# Fitting an antibody to a mixed-charge site on a Toprim domain protein

A surface that mixes acidic, basic and nonpolar side chains is a difficult partner, because burying a charge costs its hydration and something must compensate. The site considered here, on a bacterial Toprim domain-containing protein, posed that problem for an antibody Fv. All structures and binding outcomes below came from computation, and none was measured.

Target sequence: MDGERIVIVEGITDKRKIKKILAEDIEIICTHGTLGIERMEELILDYNLDERRVYILVDEDDSGYKLRKQLTAELPHAVHIYIDKAFREVAATPEPELARALLNRHFKVKSIYLI

Starting antibody: VH: EVQLVQSGAEVKKPGASVKVSCKASGYTIIDYNIYWVRQAPGQGLEWIGEIKPADSKTNFNEKFKSRATLTVDTSTSTAYLELSSLRSEDTAVYYCARNRTLSYWGQGTLVTVSS VL: DIQMTQSPSSLSASVGDRVTITCKASQNVRFRVAWFQQKPGKAPKGLIRSASILRSGVPSRFSGSGSGTDFTLTISSLQPEDFATYYCQQWLYYPMTFGQGTKVEIK

Modelled complex:
Amino acid sequence: MDGERIVIVEGITDKRKIKKILAEDIEIICTHGTLGIERMEELILDYNLDERRVYILVDEDDSGYKLRKQLTAELPHAVHIYIDKAFREVAATPEPELARALLNRHFKVKSIYLI
Amino acid sequence: EVQLVQSGAEVKKPGASVKVSCKASGYTIIDYNIYWVRQAPGQGLEWIGEIKPADSKTNFNEKFKSRATLTVDTSTSTAYLELSSLRSEDTAVYYCARNRTLSYWGQGTLVTVSS
Amino acid sequence: DIQMTQSPSSLSASVGDRVTITCKASQNVRFRVAWFQQKPGKAPKGLIRSASILRSGVPSRFSGSGSGTDFTLTISSLQPEDFATYYCQQWLYYPMTFGQGTKVEIK
């Protein structure tokens, strides 16, 4: 269905962590790092990203910065989710902190992570 | 079924303001961006701006940035365009639409600016 | 701003004719072009997204092609209900911009 929410993360570890925290079924896709232009366009078409509500949740390190910049250029309608820079990586962010970041973007999160 | 229902026609004098509403139904308004487009009589389409309800950020056509305000009331599922300092050239049908490719359109609101 | 230039501005054609409308972007917009149909007094209706993808419920006689800067909307066999004004739109860069429109009249 056009318009369903989707989250873009860097890797499988990030995806697993976010799925553990969410109290709802959200499609999450992994880029596995930065993408060449052809693969970026394939991703956009395959997942219908131009019609969907896209959230970008990537690391706060050099690779995450590059990927966020690339995704922003291709998907300027996307909404950005930031982790605390002190943790650097989504996978290294404590579950309560990551849950708060998701909650601030109106995702449903499991209550055990809010305390 | 997705529907965008706009407020009724308005007649304004130069220098006044107008506020057009766009009530969304059939989906959760916070999940999708709302776009505003206008069409002067007998003319083409002109993009005004975009609001992202999830984080309240906006993007504007520079032509309107100083005079346009976009808001969303999530409790009533209603988006608003306010255009101030109206001039005769602001006479147009104003549309709200959903998604970057403008997949769903409101019925339009005629705003007439005349002395 | 990216200029979208449509050709022709208007045309007359008979039922059954093949109609081609072109849209040229002033900069590379990749596949990020949509096409709309608008009938008098109505809101525009989406026909094509991402240059060539037909939207649900749109007759298969409509097709789109192109990438980069040159885009085409084709109506393979014009029908009476196809008289309207057609617009292209780029949606890659802000501000989003539209072509000036092409009015299609049925003889």

Numbering is sequential along each chain. Antibody residues are labelled heavy-chain or light-chain, and unlabelled residues belong to the target.

The light chain initially faced the acidic Glu41, Asp50, Glu51 and Glu74. The heavy chain reached Glu51, the Pro76–His77 loop, Val79, and the basic Arg5 and Arg53. Each design was built from and compared with the best so far, called the reference.

## Design 1: heavy-chain A54E, N99G and R100Y; light-chain M96R

These changes left predicted affinity about the same. Heavy-chain Glu54 formed a salt bridge with Arg105 in place of the alanine's backbone hydrogen bond to His106, and heavy-chain Tyr100 added packing against Asp50. Heavy-chain Gly99 gave up hydrogen bonding to Glu51, while light-chain residue 96 had no stable contact either way. Gains and losses may have cancelled.

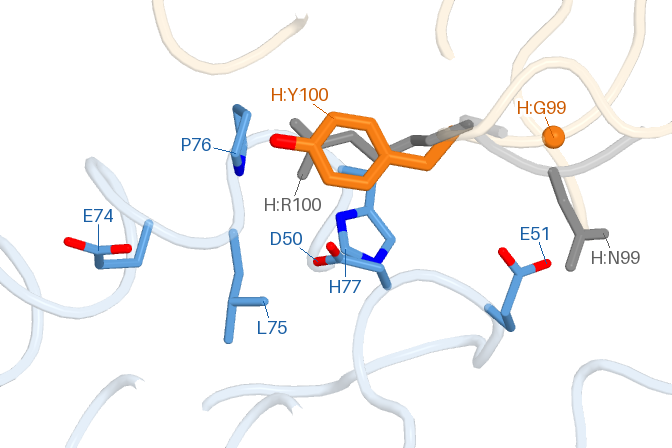
Heavy-chain R100Y and N99G near Asp50, Glu51, Pro76 and His77, with old side chains gray, new ones orange and target residues blue. Dashes in these pictures mark polar contacts in a single prediction; only those that persist from model to model count as bonds in the text.

## Design 2: heavy-chain D31E, P53A and R98S; light-chain R30L

The modelled interaction got weaker, and no reliable pose emerged. Light-chain Arg30 had paired with Glu41 and Glu74, which leucine cannot do, and heavy-chain Asp31 had paired with Arg5. Losing the arginine was a plausible cause, though it was not tested alone.

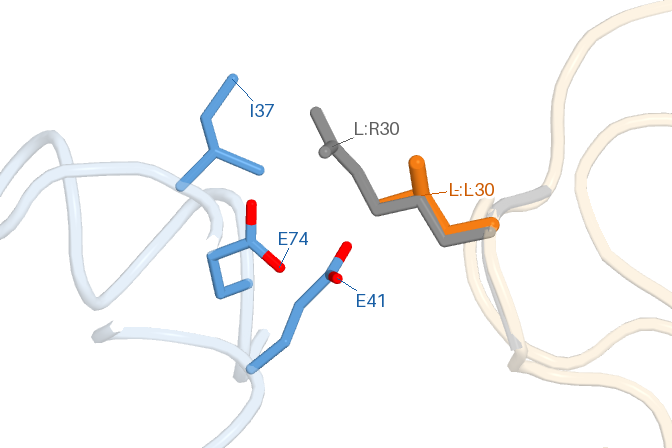
Light-chain R30L overlaid on the reference pose beside Ile37, Glu41 and Glu74.

## Design 3: light-chain W91Y

This change was predicted to improve binding greatly, and the design became the reference. Tyrosine lay against Asp50, as tryptophan had, so its own contacts did not explain the gain. Elsewhere, heavy-chain Glu50 gained packing on His77 and heavy-chain Lys52 on Val79. The smaller ring may have let the domains settle more favorably against the target.

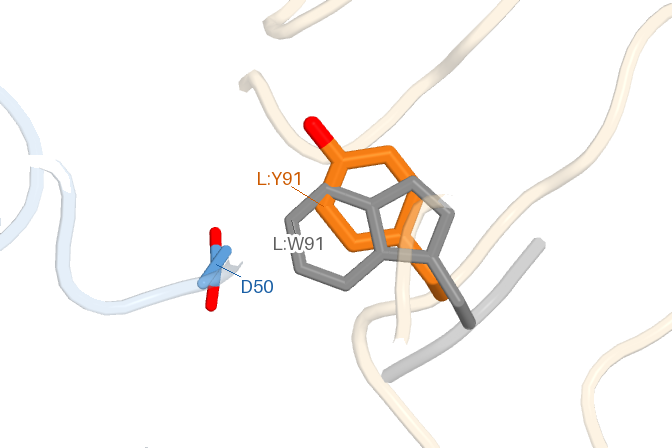
Light-chain W91Y beside Asp50.

## Design 4: heavy-chain R100F

The predicted effect was neutral, so the reference stayed. Heavy-chain Arg100 had made a salt bridge to Asp50 and hydrogen bonds to His77 and the Glu74 backbone. Phenylalanine simply rested against Asp50, Pro76 and His77, suggesting that covering this surface could substitute for the polar bonds.

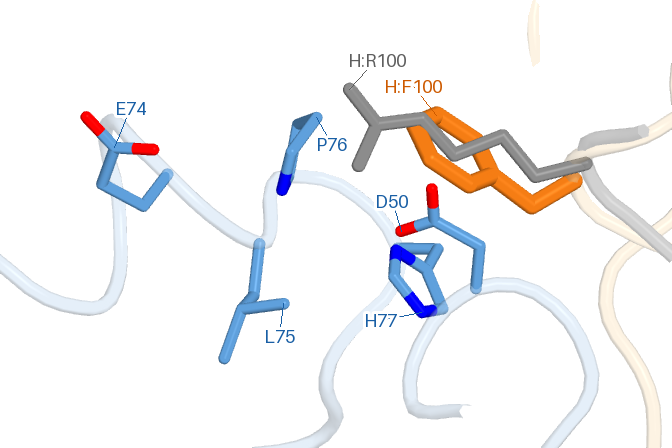
Heavy-chain R100F among Asp50, Glu74, Pro76 and His77.

## Design 5: heavy-chain Y32K, A54P and N99Y; light-chain Y91F

Predicted affinity was lower. Heavy-chain Lys32 lost the tyrosine's hold on Glu4, and heavy-chain Pro54 exchanged contacts with Val79 and His106 for Arg53. Heavy-chain Tyr99 still touched Glu51 but no longer hydrogen-bonded to its backbone, while light-chain Phe91 stayed against Asp50. The loss of polar contacts may have mattered, but no single change could be blamed.

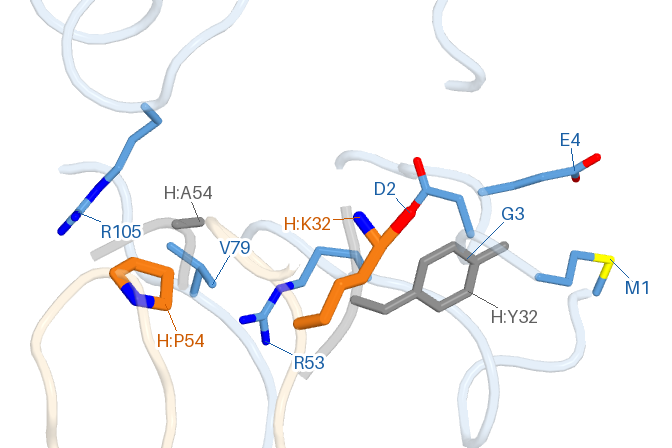
Heavy-chain A54P and Y32K near Glu4, Arg53, Val79 and Arg105.

## Design 6: light-chain R32I

This substitution was predicted to impair binding severely, leaving no dependable pose. The arginine had lain against Ile44, formed salt bridges with Asp50 and Glu74, and hydrogen-bonded to the Glu74 backbone. Short, uncharged isoleucine presumably left these acidic groups without a partner.

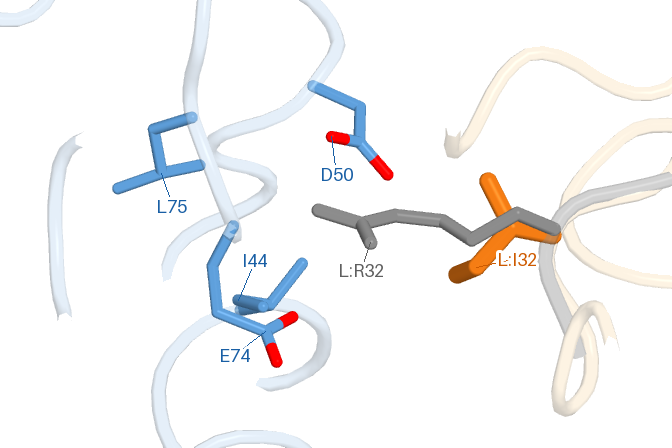
Light-chain R32I overlaid on the reference pose among Ile44, Asp50 and Glu74.

## Design 7: heavy-chain I30M and Y104H; light-chain I53V and R55H

The predicted effect was negative. Heavy-chain Met30 preserved packing on His106, heavy-chain residue 104 remained without a stable contact, and light-chain Val53 lost only a faint touch on Leu45. The clearest loss was the salt bridge from light-chain Arg55 to Glu51, which the shorter, mostly neutral histidine did not reproduce. That was a likely contributor.

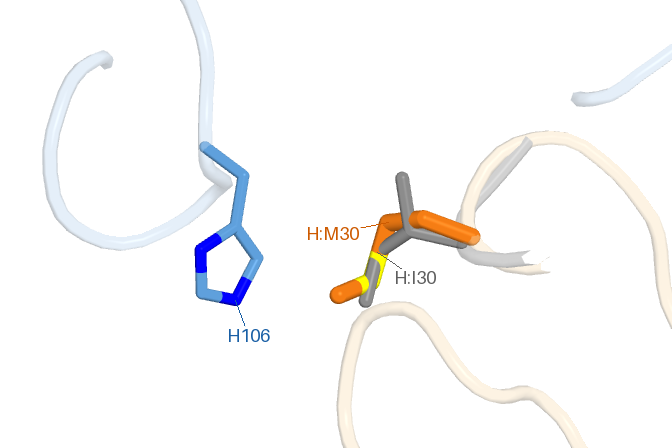
Heavy-chain I30M beside His106.

## Design 8: heavy-chain D55H

The modelled interaction got much weaker, and the antibody could not be placed with confidence. The aspartate had only packed against Val79, which hardly explained so large an effect. Its charge may have suited the nearby Arg105, or it may have supported the shape of its own loop.

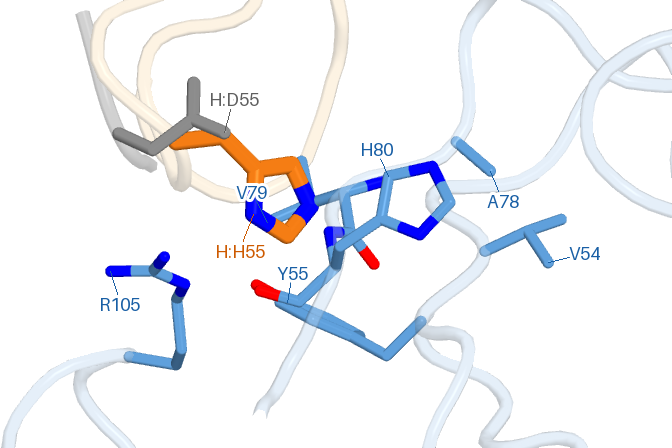
Heavy-chain D55H overlaid on the reference pose near Tyr55, Val79 and Arg105.

## Design 9: heavy-chain Y35H

Predicted affinity was far lower. The tyrosine had merely grazed His77, yet replacing it shifted the pose. Heavy-chain Asp31 lost its salt bridge to Arg5, and heavy-chain Asn33 lost its hydrogen bond to the His77 backbone. The tyrosine probably helped position the binding loops.

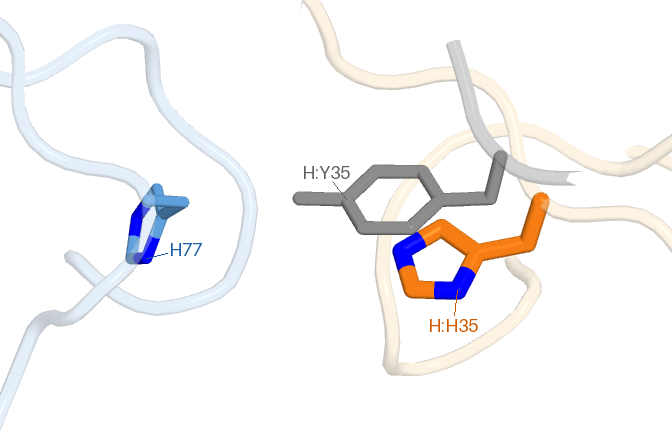
Heavy-chain Y35H near His77.

## Design 10: heavy-chain N33D

Binding was predicted to be essentially unchanged, and the change was not kept. Aspartate turned a hydrogen bond with Arg53 into a salt bridge but lost the bond to the His77 backbone. Packing on His77 and Val79 also thinned, perhaps offsetting the new charge pair.

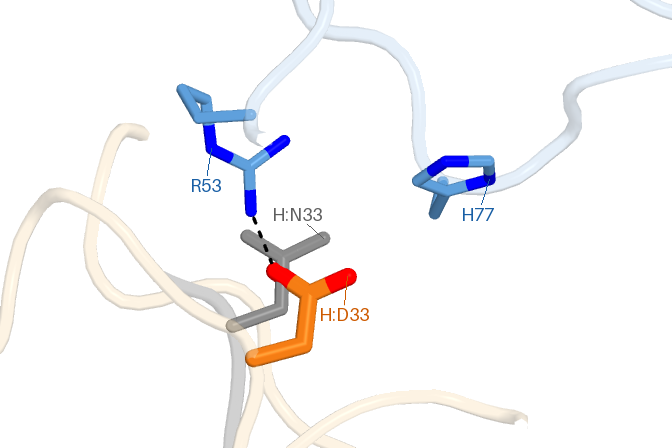
Heavy-chain N33D beside Arg53 and His77.

## Design 11: heavy-chain D55S and N59G; light-chain F31L and L92S

The predicted effect was strongly negative, with no trustworthy pose. Light-chain Phe31 had covered Glu41, Ile44 and Leu45, a patch leucine might fill less well. Heavy-chain Asn59 and light-chain Leu92 had made only marginal contacts. Heavy-chain Asp55 was again replaced, so its loss was another possible cause.

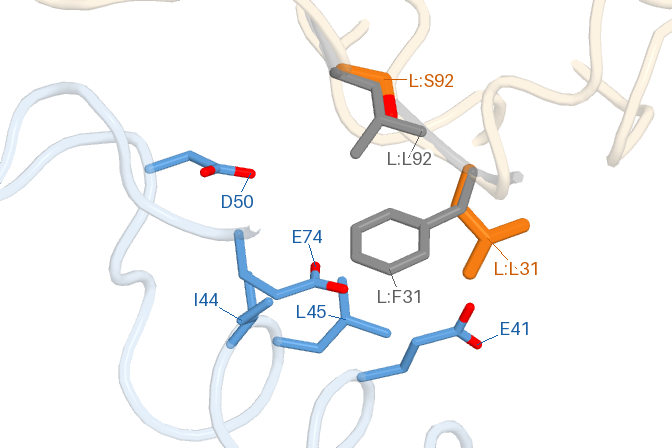
Light-chain F31L and L92S overlaid on the reference pose near Glu41, Ile44, Leu45 and Glu74.

## Design 12: heavy-chain I30T and N33P; light-chain L92R and Y94L

Predicted affinity held roughly steady. Light-chain Arg92 gained a salt bridge with Glu74, while heavy-chain Thr30 and light-chain Leu94 lost contact with His106 and Pro76, respectively. Heavy-chain Pro33 replaced hydrogen bonds with packing on His77. The pose shifted and heavy-chain Asp31 switched from Arg5 to Arg53, so new pairings may have compensated for the losses.

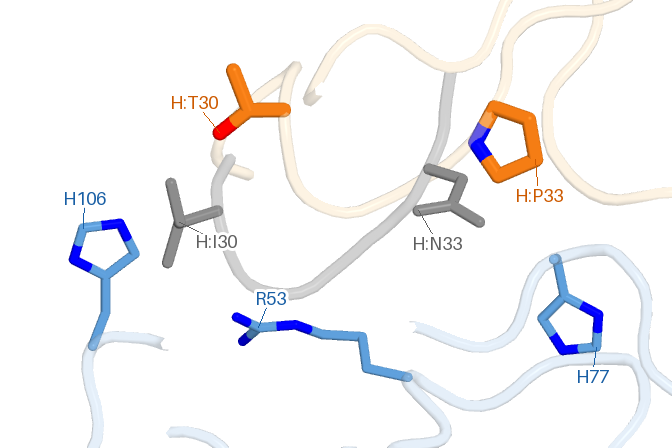
Heavy-chain N33P and I30T near Arg53, His77 and His106.

## Design 13: heavy-chain D31N and A54S; light-chain I53V and R55L

Together these were predicted to impair binding greatly. Heavy-chain Asn31 still touched Arg5 but could not form a salt bridge, and light-chain Leu55 lost the pairing with Glu51. Heavy-chain Ser54 only brushed Val79, and light-chain Val53 had no stable contact. Removing charge pairs from both chains at once may have been too costly.

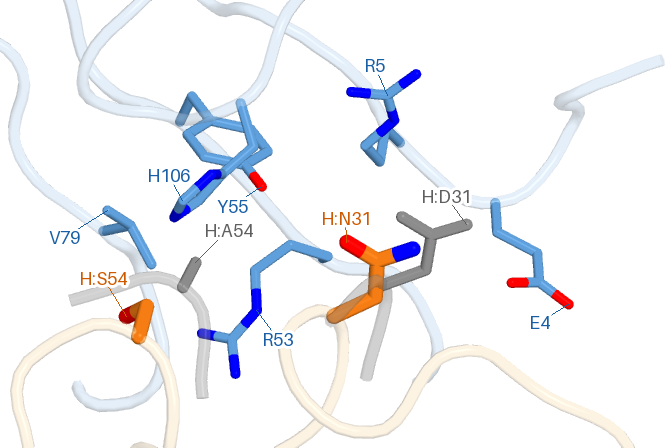
Heavy-chain D31N and A54S near Arg5, Arg53, Val79 and His106.

## Design 14: heavy-chain Y32R

The modelled interaction was about as strong as before, and the reference stood. Arginine gave up the tyrosine's contacts with Glu4 but hydrogen-bonded to the Glu51 backbone. The main-chain bond to Arg53 survived, making this an apparently even trade.

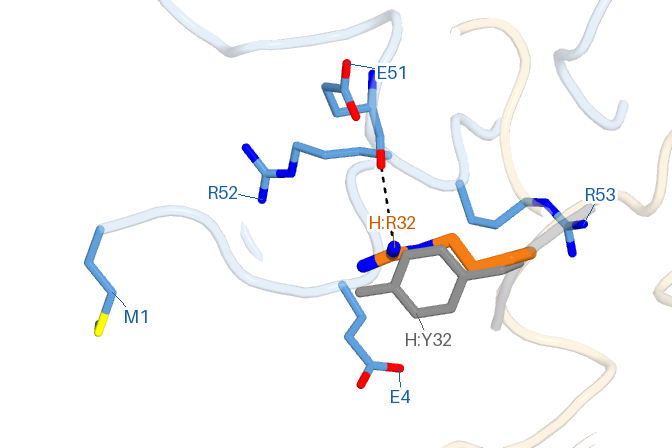
Heavy-chain Y32R near Glu4, Glu51 and Arg53.

## Design 15: heavy-chain N33D, A54E, N99G and R100F

The modelled interaction got stronger, and this design became the reference. Heavy-chain Asp33 paired with Arg53, while heavy-chain Glu54 paired with Arg105 and lay against Val79. Heavy-chain Phe100 covered Asp50, Pro76 and His77, and heavy-chain Gly99 relinquished Glu51. The gain came despite losing the salt bridge to Arg5.

N33D and R100F had each been neutral alone, and A54E and N99G had appeared in a neutral combination. The changes may therefore have cooperated, with glycine perhaps helping its loop seat the ring, but none could be credited separately.

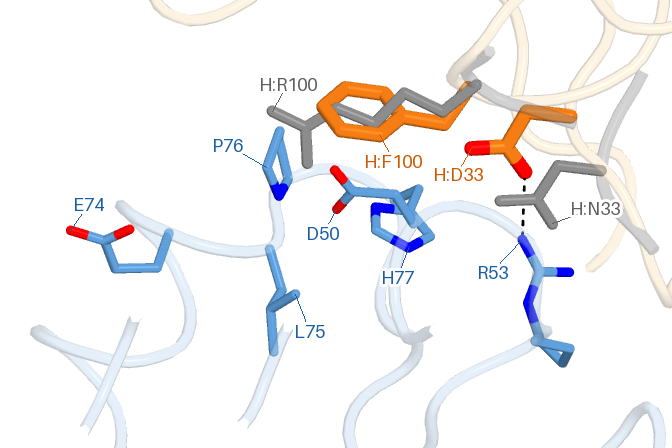
Heavy-chain R100F and N33D near Asp50, Arg53, Pro76 and His77.

## Design 16: heavy-chain I30V, Y32F and D33E; light-chain Y91F

This combination had a negative predicted effect. Heavy-chain Glu33 kept its charge but rested on His77 instead of pairing with Arg53, suggesting that side-chain length mattered. Heavy-chain Val30 lost Arg53 and His106, and new packing by heavy-chain Phe32 on Gly3 and Arg53 apparently did not compensate. Light-chain residue 91 only skimmed Asp50 in either form.

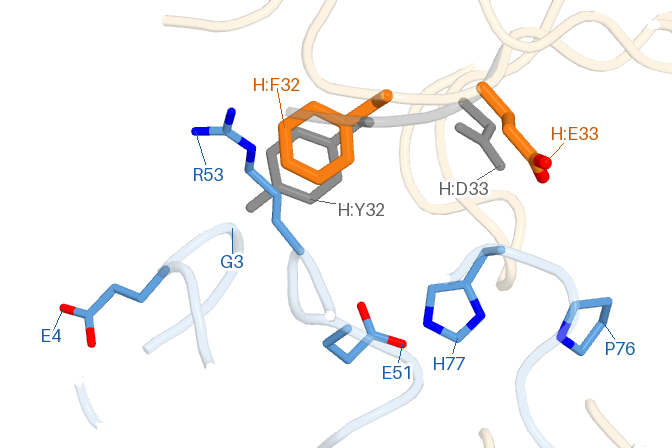
Heavy-chain Y32F and D33E near Gly3, Arg53 and His77.

## Design 17: heavy-chain I30K, F100Y and T101V; light-chain S50G

Predicted affinity fell. Heavy-chain Tyr100 kept the phenylalanine's partners, but heavy-chain Val101 lacked the hydroxyl that had hydrogen-bonded to Glu51. Heavy-chain Lys30 scarcely reached Arg53 and His106, and light-chain Gly50 lost faint contacts with Leu45 and Asp50. Placing a nonpolar group against carboxylates may have contributed, although that change was not isolated.

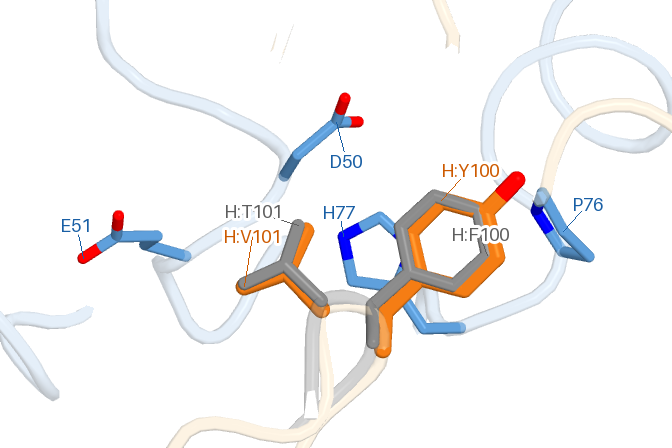
Heavy-chain F100Y and T101V near Asp50, Glu51, Pro76 and His77.

## What the predictions favored at this site

Design 15 was the best overall, with a confidently modelled interface and far higher predicted affinity than the starting antibody. It carried light-chain W91Y and heavy-chain N33D, A54E, N99G and R100F.

Final antibody: VH: EVQLVQSGAEVKKPGASVKVSCKASGYTIIDYDIYWVRQAPGQGLEWIGEIKPEDSKTNFNEKFKSRATLTVDTSTSTAYLELSSLRSEDTAVYYCARGFTLSYWGQGTLVTVSS VL: DIQMTQSPSSLSASVGDRVTITCKASQNVRFRVAWFQQKPGKAPKGLIRSASILRSGVPSRFSGSGSGTDFTLTISSLQPEDFATYYCQQYLYYPMTFGQGTKVEIK

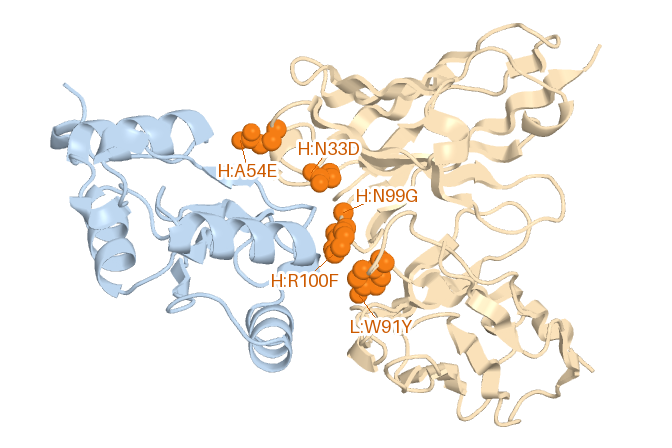
The final complex, with the target pale blue, the antibody pale orange and side chains that differ from the start shown as orange spheres.

The predictions favored long, positive side chains facing the acidic patch. The clearest case was light-chain Arg32 at Asp50 and Glu74. Light-chain Arg30 served Glu41 and Glu74, while light-chain Arg49 and Arg55 and the hydroxyl of heavy-chain Thr101 served Glu51. On the basic side, the best model placed heavy-chain Asp33 against Arg53 and heavy-chain Glu54 against Arg105, a pairing favored only as part of a combination.

Aromatic rings suited the surfaces between the charges, with light-chain Phe31 over Ile44 and Leu45, and heavy-chain Phe100 over Pro76 and His77. Tyrosine was strongly preferred to tryptophan at light-chain position 91.

The predictions argued against removing light-chain Arg32 and, less directly, light-chain Arg30 or Arg55. They also favored keeping heavy-chain Tyr35 and Asp55, whose modest contacts concealed large predicted penalties on replacement.